User: The target is a DUF2922 domain-containing protein from Bacillaceae: MAKVLELNFQAQDGTANVSIRNPKEPIDPVQVKAAMEQIIAANVLYSTKGELTGVIGARIIDRNTQEIEL

The starting nanobody, numbered sequentially like the target, is: EVQLVESGGGLVQPGGSLRLSCVGSGRFNDYFSLGWYRQAPGQEPEFLARILALDLTFYADSVKGRFTISRDLAKSTVYLQMDYLKPEDTAVYYCNAWDVKRRSEAWGQGTQVTVSS

Backbone model:
């Protein structure tokens, strides 16, 4: 089971996101918010859209596959 | 206000490894962004690595694949594992903590790393 936690940010010249593969569960919204605020404050992300200016949101992308036995 | 103390610096040969530790006077929690910087004489400070909530890590291109940042919140400690050291890695290495909740920043006193034959 491969989940991706996608963090979406407002940037100077558009939007930017950061994807975290296989996030440690359970995913705590408080910790997610803290991570996003730290990313903005630290200004350490590589972004072609300029500086990050705010939080837009976060979502879990959960892809499931089922193998068909032949 | 958290105080930071680095240790583990020293003299090492090229190609060698060193592990730096930085201990905080108070507990690190999920509101602390923890990082490592270095400064060589006559140069501006250089960002190396940072570890955030969710154990997210970020590295400068100059050290990707050679340096690894980690943390142990129970011990109030952040680490920098440095492998394949080069003479150009010679610098004073500084630990940095950002308390995002209190909007405060702390720096350690620095630890000298010298890479020389």
């Amino acid at each position: 089971m491969a989940k991706v936690l996608e963090l979406n940010f407002q940037a100077q010249d558009g939007t930017a996101n950061v994807s975290i593969r296989n996030p440690k569960e359970p995913i705590d919204p408080v910790q997610v918010k803290a991570a996003m605020e730290q990313i903005i404050a630290a200004n350490v992300l590589y972004s072609t859209k300029g500086e990050l200016t705010g939080v837009i949101g976060a979502r879990i992308i959960d892809r499931n596959t089922q193998e068909i036995e032949l | 206000e958290v105080q930071l103390v680095e240790s583990g610096g020293g003299l090492v040969q090229p190609g060698g490894s060193l592990r730096l530790s930085c201990v905080g006077s108070g507990r690190f929690n999920d509101y602390f962004s923890l990082g490592w910087y270095r400064q060589a004489p006559g140069q501006e400070p250089e960002f190396l690595a940072r570890i955030l909530a969710l154990d997210l890590t970020f590295y400068a291109d100059s050290v990707k694949g050679r340096f690894t940042i980690s943390r142990d919140l129970a011990k109030s400690t952040v680490y920098l594992q440095m492998d394949y050291l080069k003479p150009e890695d010679t610098a004073v290495y500084y630990c940095n903590a950002w308390d995002v909740k209190r909007r405060s920043e702390a720096w350690g006193q620095g630890t000298q790393v010298t890479v020389s034959s």

Expert: All structures and outcomes here are computed, and only experiments could confirm them.

User: What does Leu56→Ile/Trp98→Asp do to the nanobody?

Expert: The pair makes a better predicted binder and becomes the reference. The starting design has no reliable pose, whereas now Ile56 in CDR2 rests against target Ile20. Asp98 in CDR3 makes no lasting contact, but either edit could be responsible.

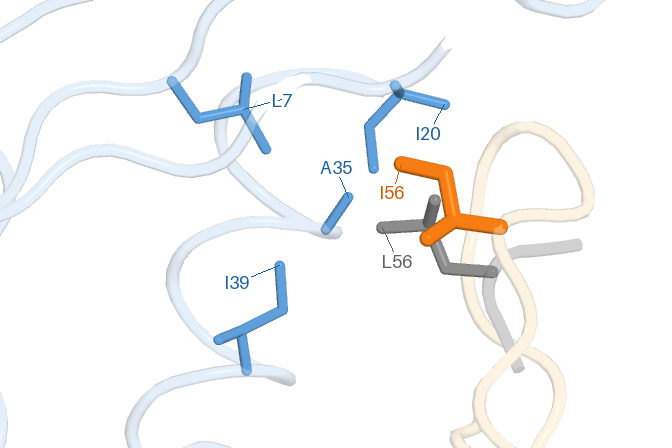
Leu56→Ile near target Ile20 and Ile39, with the old side chain gray, the new one orange and target residues blue. Dashes in these pictures mark polar contacts in a single prediction; the text goes by what most predictions agree on, which may be fewer bonds.

User: What about Leu54→Arg in CDR2?

Expert: It scores far below the reference. Leu54 lies against Gln31 and Val32 on a target helix, and with arginine the pose becomes uncertain. A long, charged side chain probably suits this partly hydrophobic spot poorly.

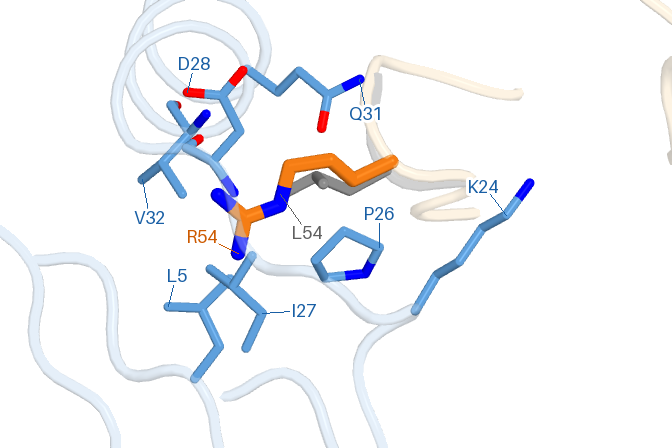
Leu54→Arg, overlaid on the reference pose, near target Gln31 and Val32.

User: And Leu54→Val/Asp55→Asn?

Expert: This comes out far behind in the prediction, with no dependable pose. Valine has less reach toward target Gln31 and Val32, and neutral asparagine cannot reproduce Asp55's salt bridge to target Lys24. Either change may matter.

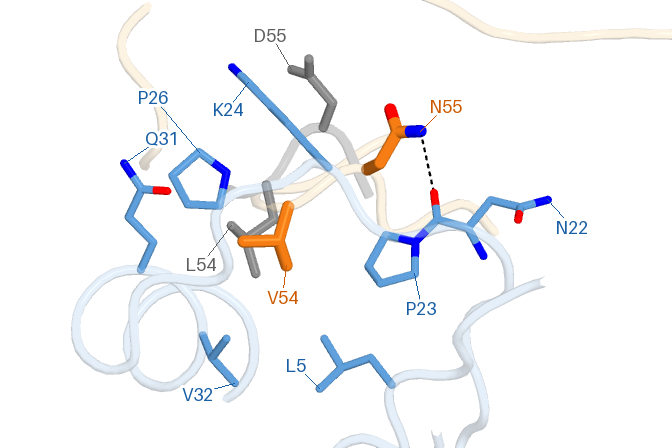
Leu54→Val/Asp55→Asn near target Lys24, Gln31 and Val32.

User: How does Ser33→Phe/Leu52→Gly/Asp55→Asn/Ile56→Val fare?

Expert: It underperforms badly in silico and cannot be placed reliably. In the reference, Ser33 meets target Gln38, Leu52 covers Gln38 and Ile39, Asp55 pairs with Lys24, and Ile56 touches Ile20. Added bulk, reduced hydrophobic packing and the lost charge are all plausible causes.

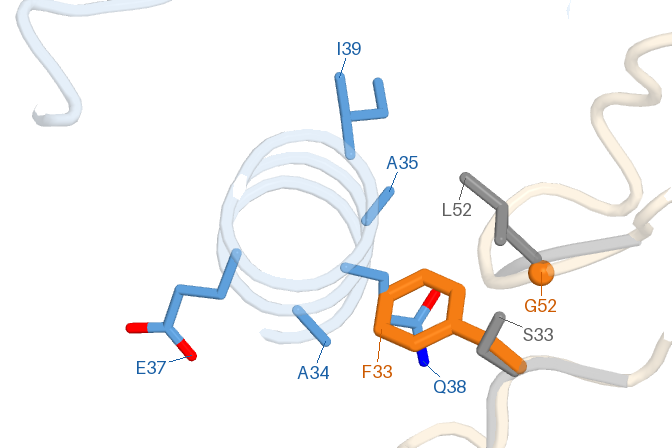
Ser33→Phe/Leu52→Gly, overlaid on the reference pose, near target Gln38 and Ile39.

User: What happens with Phe32→Ile/Leu54→Asp?

Expert: It is a far poorer predicted binder, with an unsettled pose. Phe32 in CDR1 hydrogen-bonds to target Gln38 through its backbone, which isoleucine could in principle also do. That makes the charge replacing Leu54 beside target Val32 the likelier culprit, though this round cannot separate them.

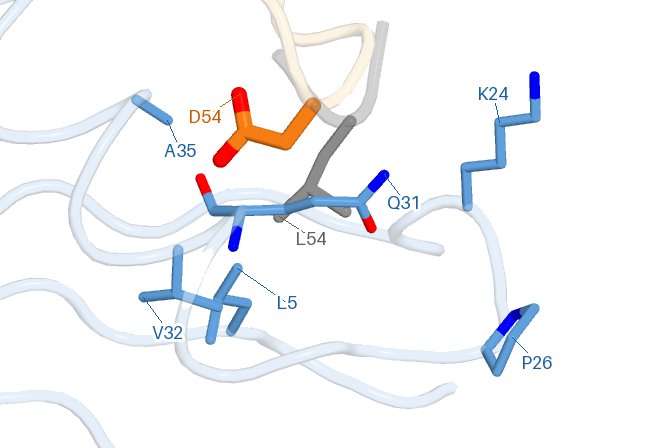
Leu54→Asp, overlaid on the reference pose, near target Gln31 and Val32.

User: And Phe58→Arg?

Expert: The edit is predicted to be deleterious. Phe58 in CDR2 sits against target Ile39, Val44 and Leu45, while the arginine variant has no clear placement. This hydrophobic patch probably offers little compensation for burying a charge.

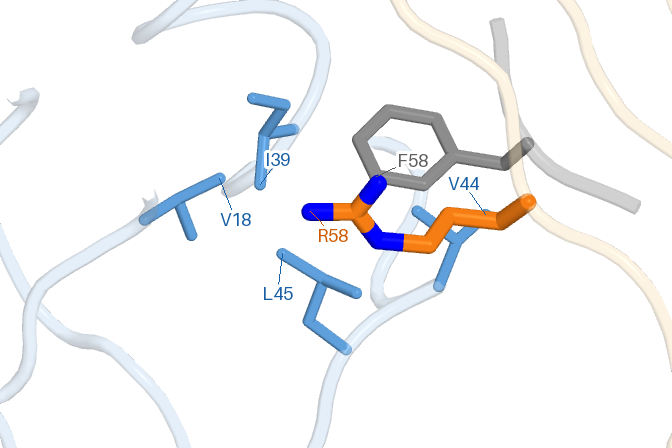
Phe58→Arg near target Ile39, Val44 and Leu45.

User: What does Ala53→Met do?

Expert: It scores below the reference. Ala53 in CDR2 nestles against target Ala35 while its backbone hydrogen-bonds to Gln38. Methionine leaves the pose in doubt, perhaps because it is too large for such a close approach to the helix.

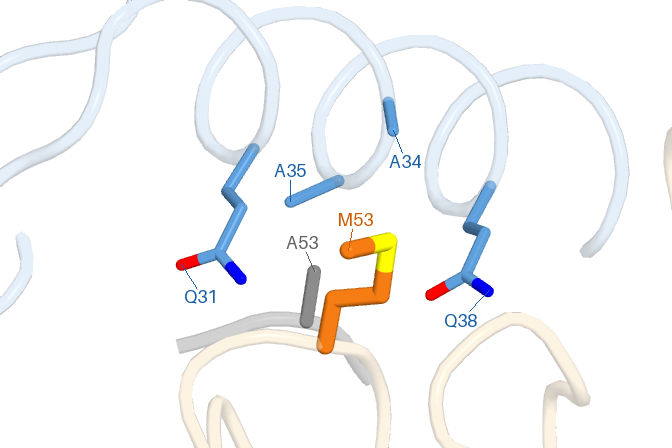
Ala53→Met near target Ala35 and Gln38.

User: How about Ser33→Lys/Leu52→Thr/Ala53→His/Leu54→Tyr?

Expert: The set falls far behind in the prediction and yields no trustworthy pose. The original residues line the target helix at Gln31, Val32, Ala35, Gln38 and Ile39. Three larger side chains may crowd it, while threonine offers less hydrophobic surface than leucine.

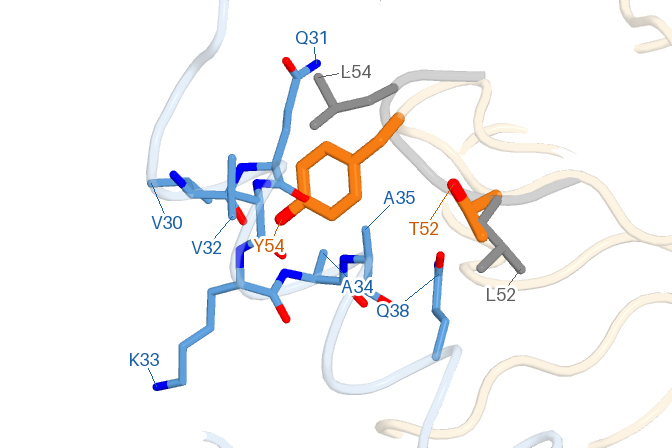
Leu52→Thr/Leu54→Tyr, overlaid on the reference pose, near target Gln31, Val32 and Gln38.

User: And Tyr31→Gly/Ile56→Leu/Asp98→Leu/Arg102→Ser?

Expert: This is a poorer predicted binder. Tyr31 in CDR1 touches target Ala34 and makes a backbone hydrogen bond to Gln38, whereas glycine only grazes Gln38. Leu56 still meets target Ile20, Leu54 gains target Ala35, and CDR3 positions 98 and 102 have no stable contact before or after. The CDR1 loss may explain the result, but it is not isolated.

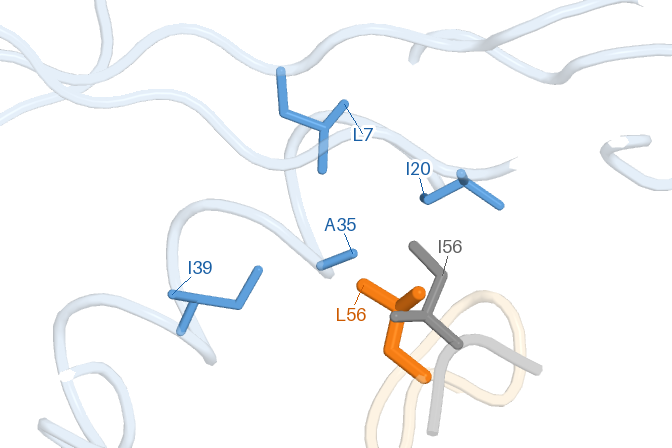
Ile56→Leu near target Leu7 and Ile20.

User: What comes of Ala53→Lys/Ile56→Val?

Expert: It scores far below the reference, and its placement is uncertain. Lysine probably fits poorly where alanine meets target Ala35, as methionine may. The shorter valine could also weaken packing against target Ile20.

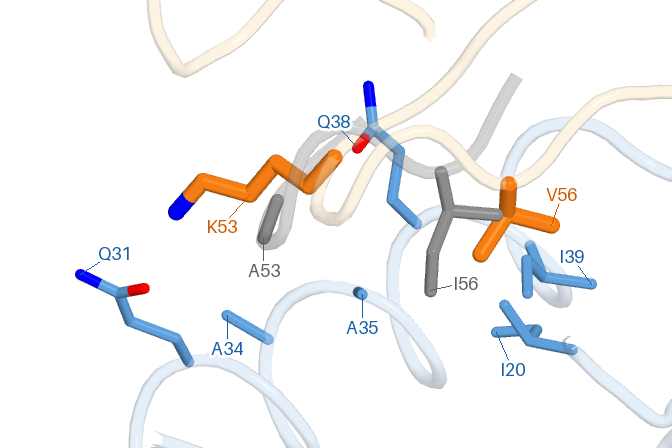
Ala53→Lys/Ile56→Val near target Ile20, Ala35 and Gln38.

User: And Arg50→Phe/Leu54→Ala?

Expert: The pair underperforms in silico, without a reliable pose. Arg50 in CDR2 only brushes target Ala42, while alanine removes most of the side chain that meets target Gln31 and Val32. Lost packing is plausible, although Phe50 may contribute.

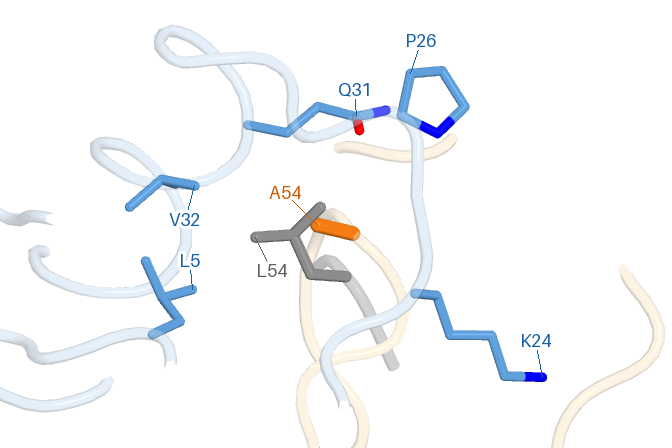
Leu54→Ala near target Gln31 and Val32.

User: What about Ser33→Thr in CDR1?

Expert: It is predicted to be about neutral, so serine stays. Threonine turns a packing contact with target Gln38 into a hydrogen bond, and Arg50 settles against target Ala42. However, binder Asp30 and Tyr31 lose their backbone hydrogen bonds to Gln38, so the effects may cancel.

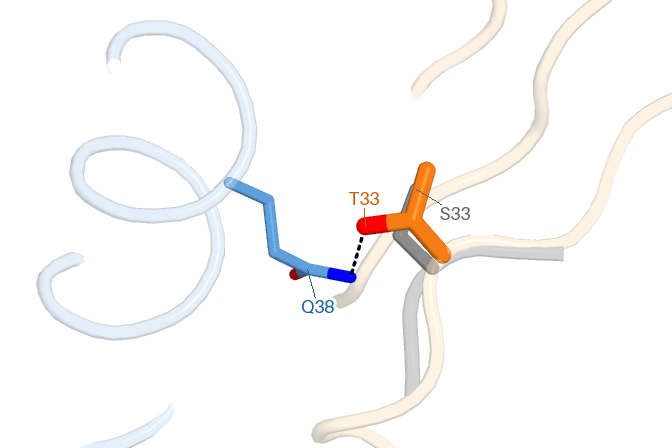
Ser33→Thr beside target Gln38.

User: How does Leu52→Phe fare?

Expert: It comes out far ahead in the prediction and becomes the reference. Phe52 keeps leucine's contacts with target Gln38 and Ile39 and also reaches Ala42. Binder Phe58 meanwhile trades target Val44 for Val18. The broader ring probably covers this face of the helix more completely.

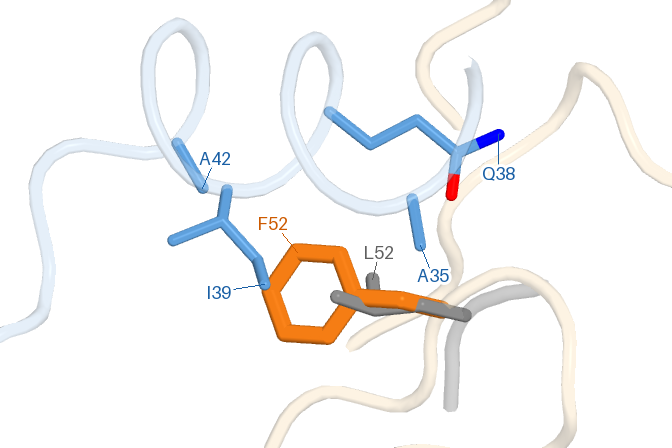
Leu52→Phe near target Gln38, Ile39 and Ala42.

User: And Val100→Ile in CDR3?

Expert: It scores about level with the reference and is not kept. Valine touches target Gln38 and Ala41, and isoleucine touches Glu37 and Gln38. The extra carbon seems to shift the packing without improving it.

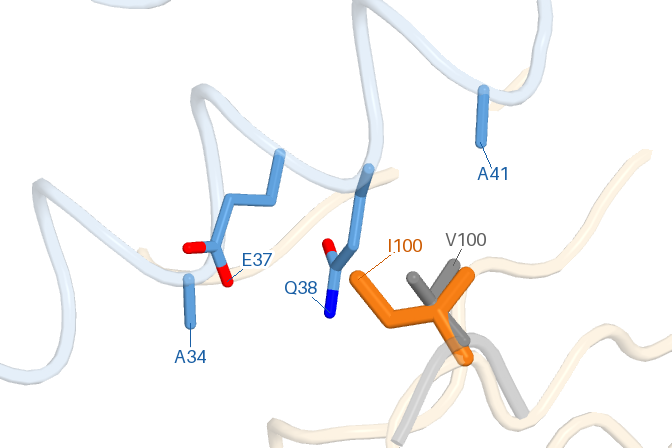
Val100→Ile near target Glu37, Gln38 and Ala41.

User: What does Asp30→Glu/Tyr31→Asp/Phe32→Arg/Phe58→Trp do?

Expert: It outperforms the reference in silico, and all four edits carry forward. Glu30 lies against target Gln31, where aspartate made a hydrogen bond, and retains the backbone bond to Gln38. Asp31 gives up tyrosine's contact with target Ala34 and its backbone bond to Gln38. Arg32, like phenylalanine, merely skims Gln38. Trp58 meets target Val44 and Leu45, where phenylalanine met Val18, Ile39 and Leu45. These contacts do not readily explain the gain.

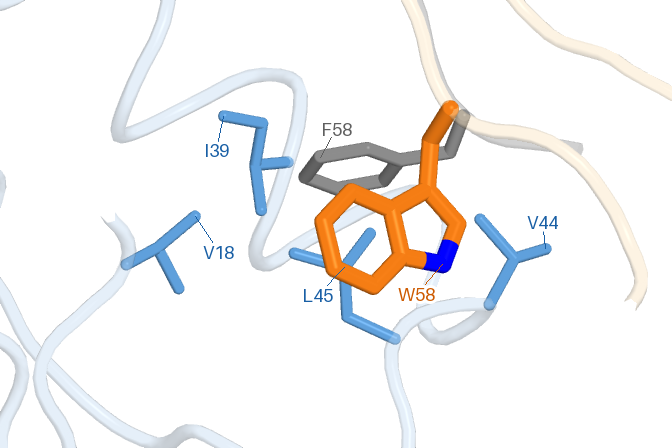
Phe58→Trp near target Val18, Ile39, Val44 and Leu45.

User: What happens with Phe52→Leu?

Expert: The reversal gives a far poorer predicted binder. Leucine still touches target Gln38 and Ile39 but no longer reaches Ala42. Single edits in both directions now support phenylalanine, probably for its wider coverage.

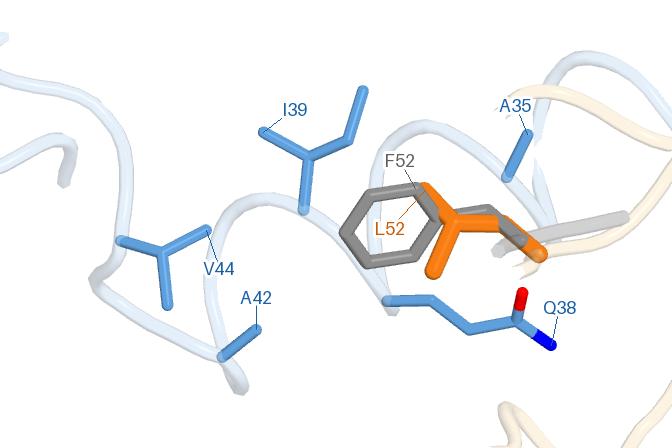
Phe52→Leu near target Gln38, Ile39 and Ala42.

User: And Ile56→Asp/Trp58→Leu?

Expert: Together they are predicted to be strongly deleterious, and the pose becomes unreliable. Aspartate puts a charge where isoleucine met target Ile20, and leucine offers less surface to target Val44 and Leu45. Either could undermine the hydrophobic packing.

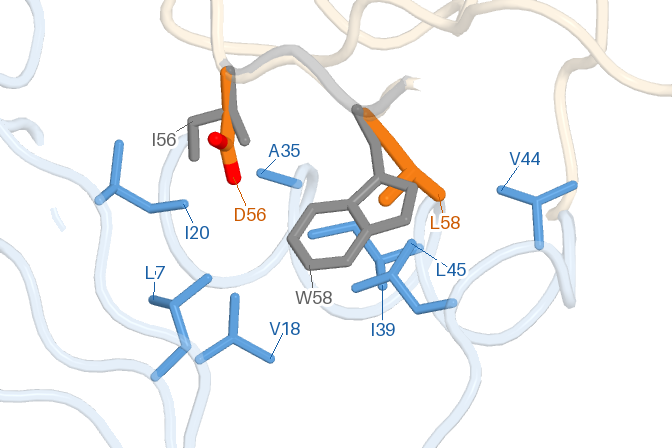
Ile56→Asp/Trp58→Leu, overlaid on the reference pose, near target Ile20, Val44 and Leu45.

User: What about Trp58→Phe?

Expert: It comes out about even in the prediction, so tryptophan stays. Phenylalanine keeps target Leu45 and exchanges Val44 for Val18 and Ile39. Either ring appears to serve, which suggests that the earlier four-edit gain comes from somewhere among the CDR1 edits.

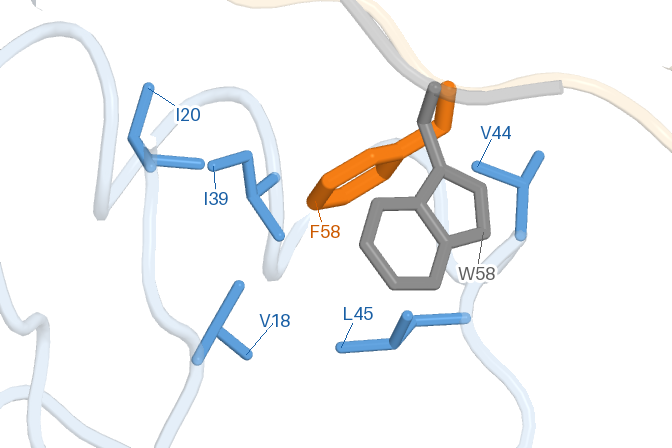
Trp58→Phe near target Val18, Ile39, Val44 and Leu45.

User: Which design is best overall?

Expert: The one carrying Asp30→Glu/Tyr31→Asp/Phe32→Arg/Leu52→Phe/Leu56→Ile/Phe58→Trp/Trp98→Asp, a far better predicted binder than the start: EVQLVESGGGLVQPGGSLRLSCVGSGRFNEDRSLGWYRQAPGQEPEFLARIFALDITWYADSVKGRFTISRDLAKSTVYLQMDYLKPEDTAVYYCNADDVKRRSEAWGQGTQVTVSS

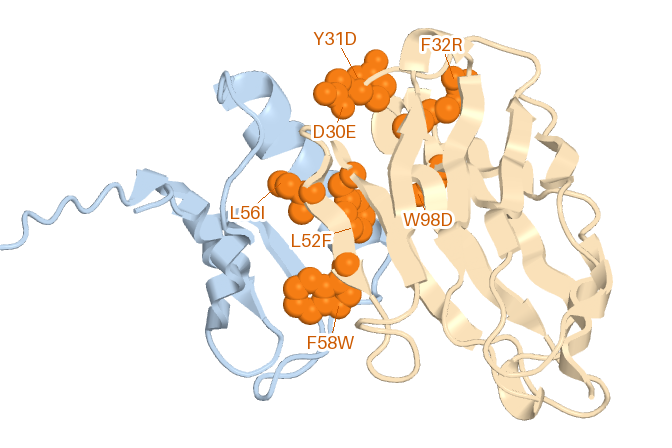
The final complex, with the target pale blue, the binder pale orange and side chains that differ from the start as orange spheres.

User: What does this target want from a binder?

Expert: The predictions favor a largely hydrophobic CDR2 laid against the target helix and its neighboring nonpolar residues. The clearest preference is for phenylalanine at binder position 52, spanning target Gln38, Ile39 and Ala42. They also favor a small alanine at 53, leucine at 54 against target Gln31 and Val32, and an aromatic ring at 58 near target Leu45. An aliphatic residue at 56 for target Ile20 and aspartate at 55 for target Lys24 look useful too, though neither position is edited alone.

Around this core, binder Glu30, Ser33 and Val100 contact target Gln38, and framework Phe47 meets target Val44. The CDR1 trio Glu30, Asp31 and Arg32 appears favorable, with no member singled out.

The predictions argue against charge at 54 or 58, and probably 56, against bulk at 53, and against shrinking 52 or, less certainly, 54.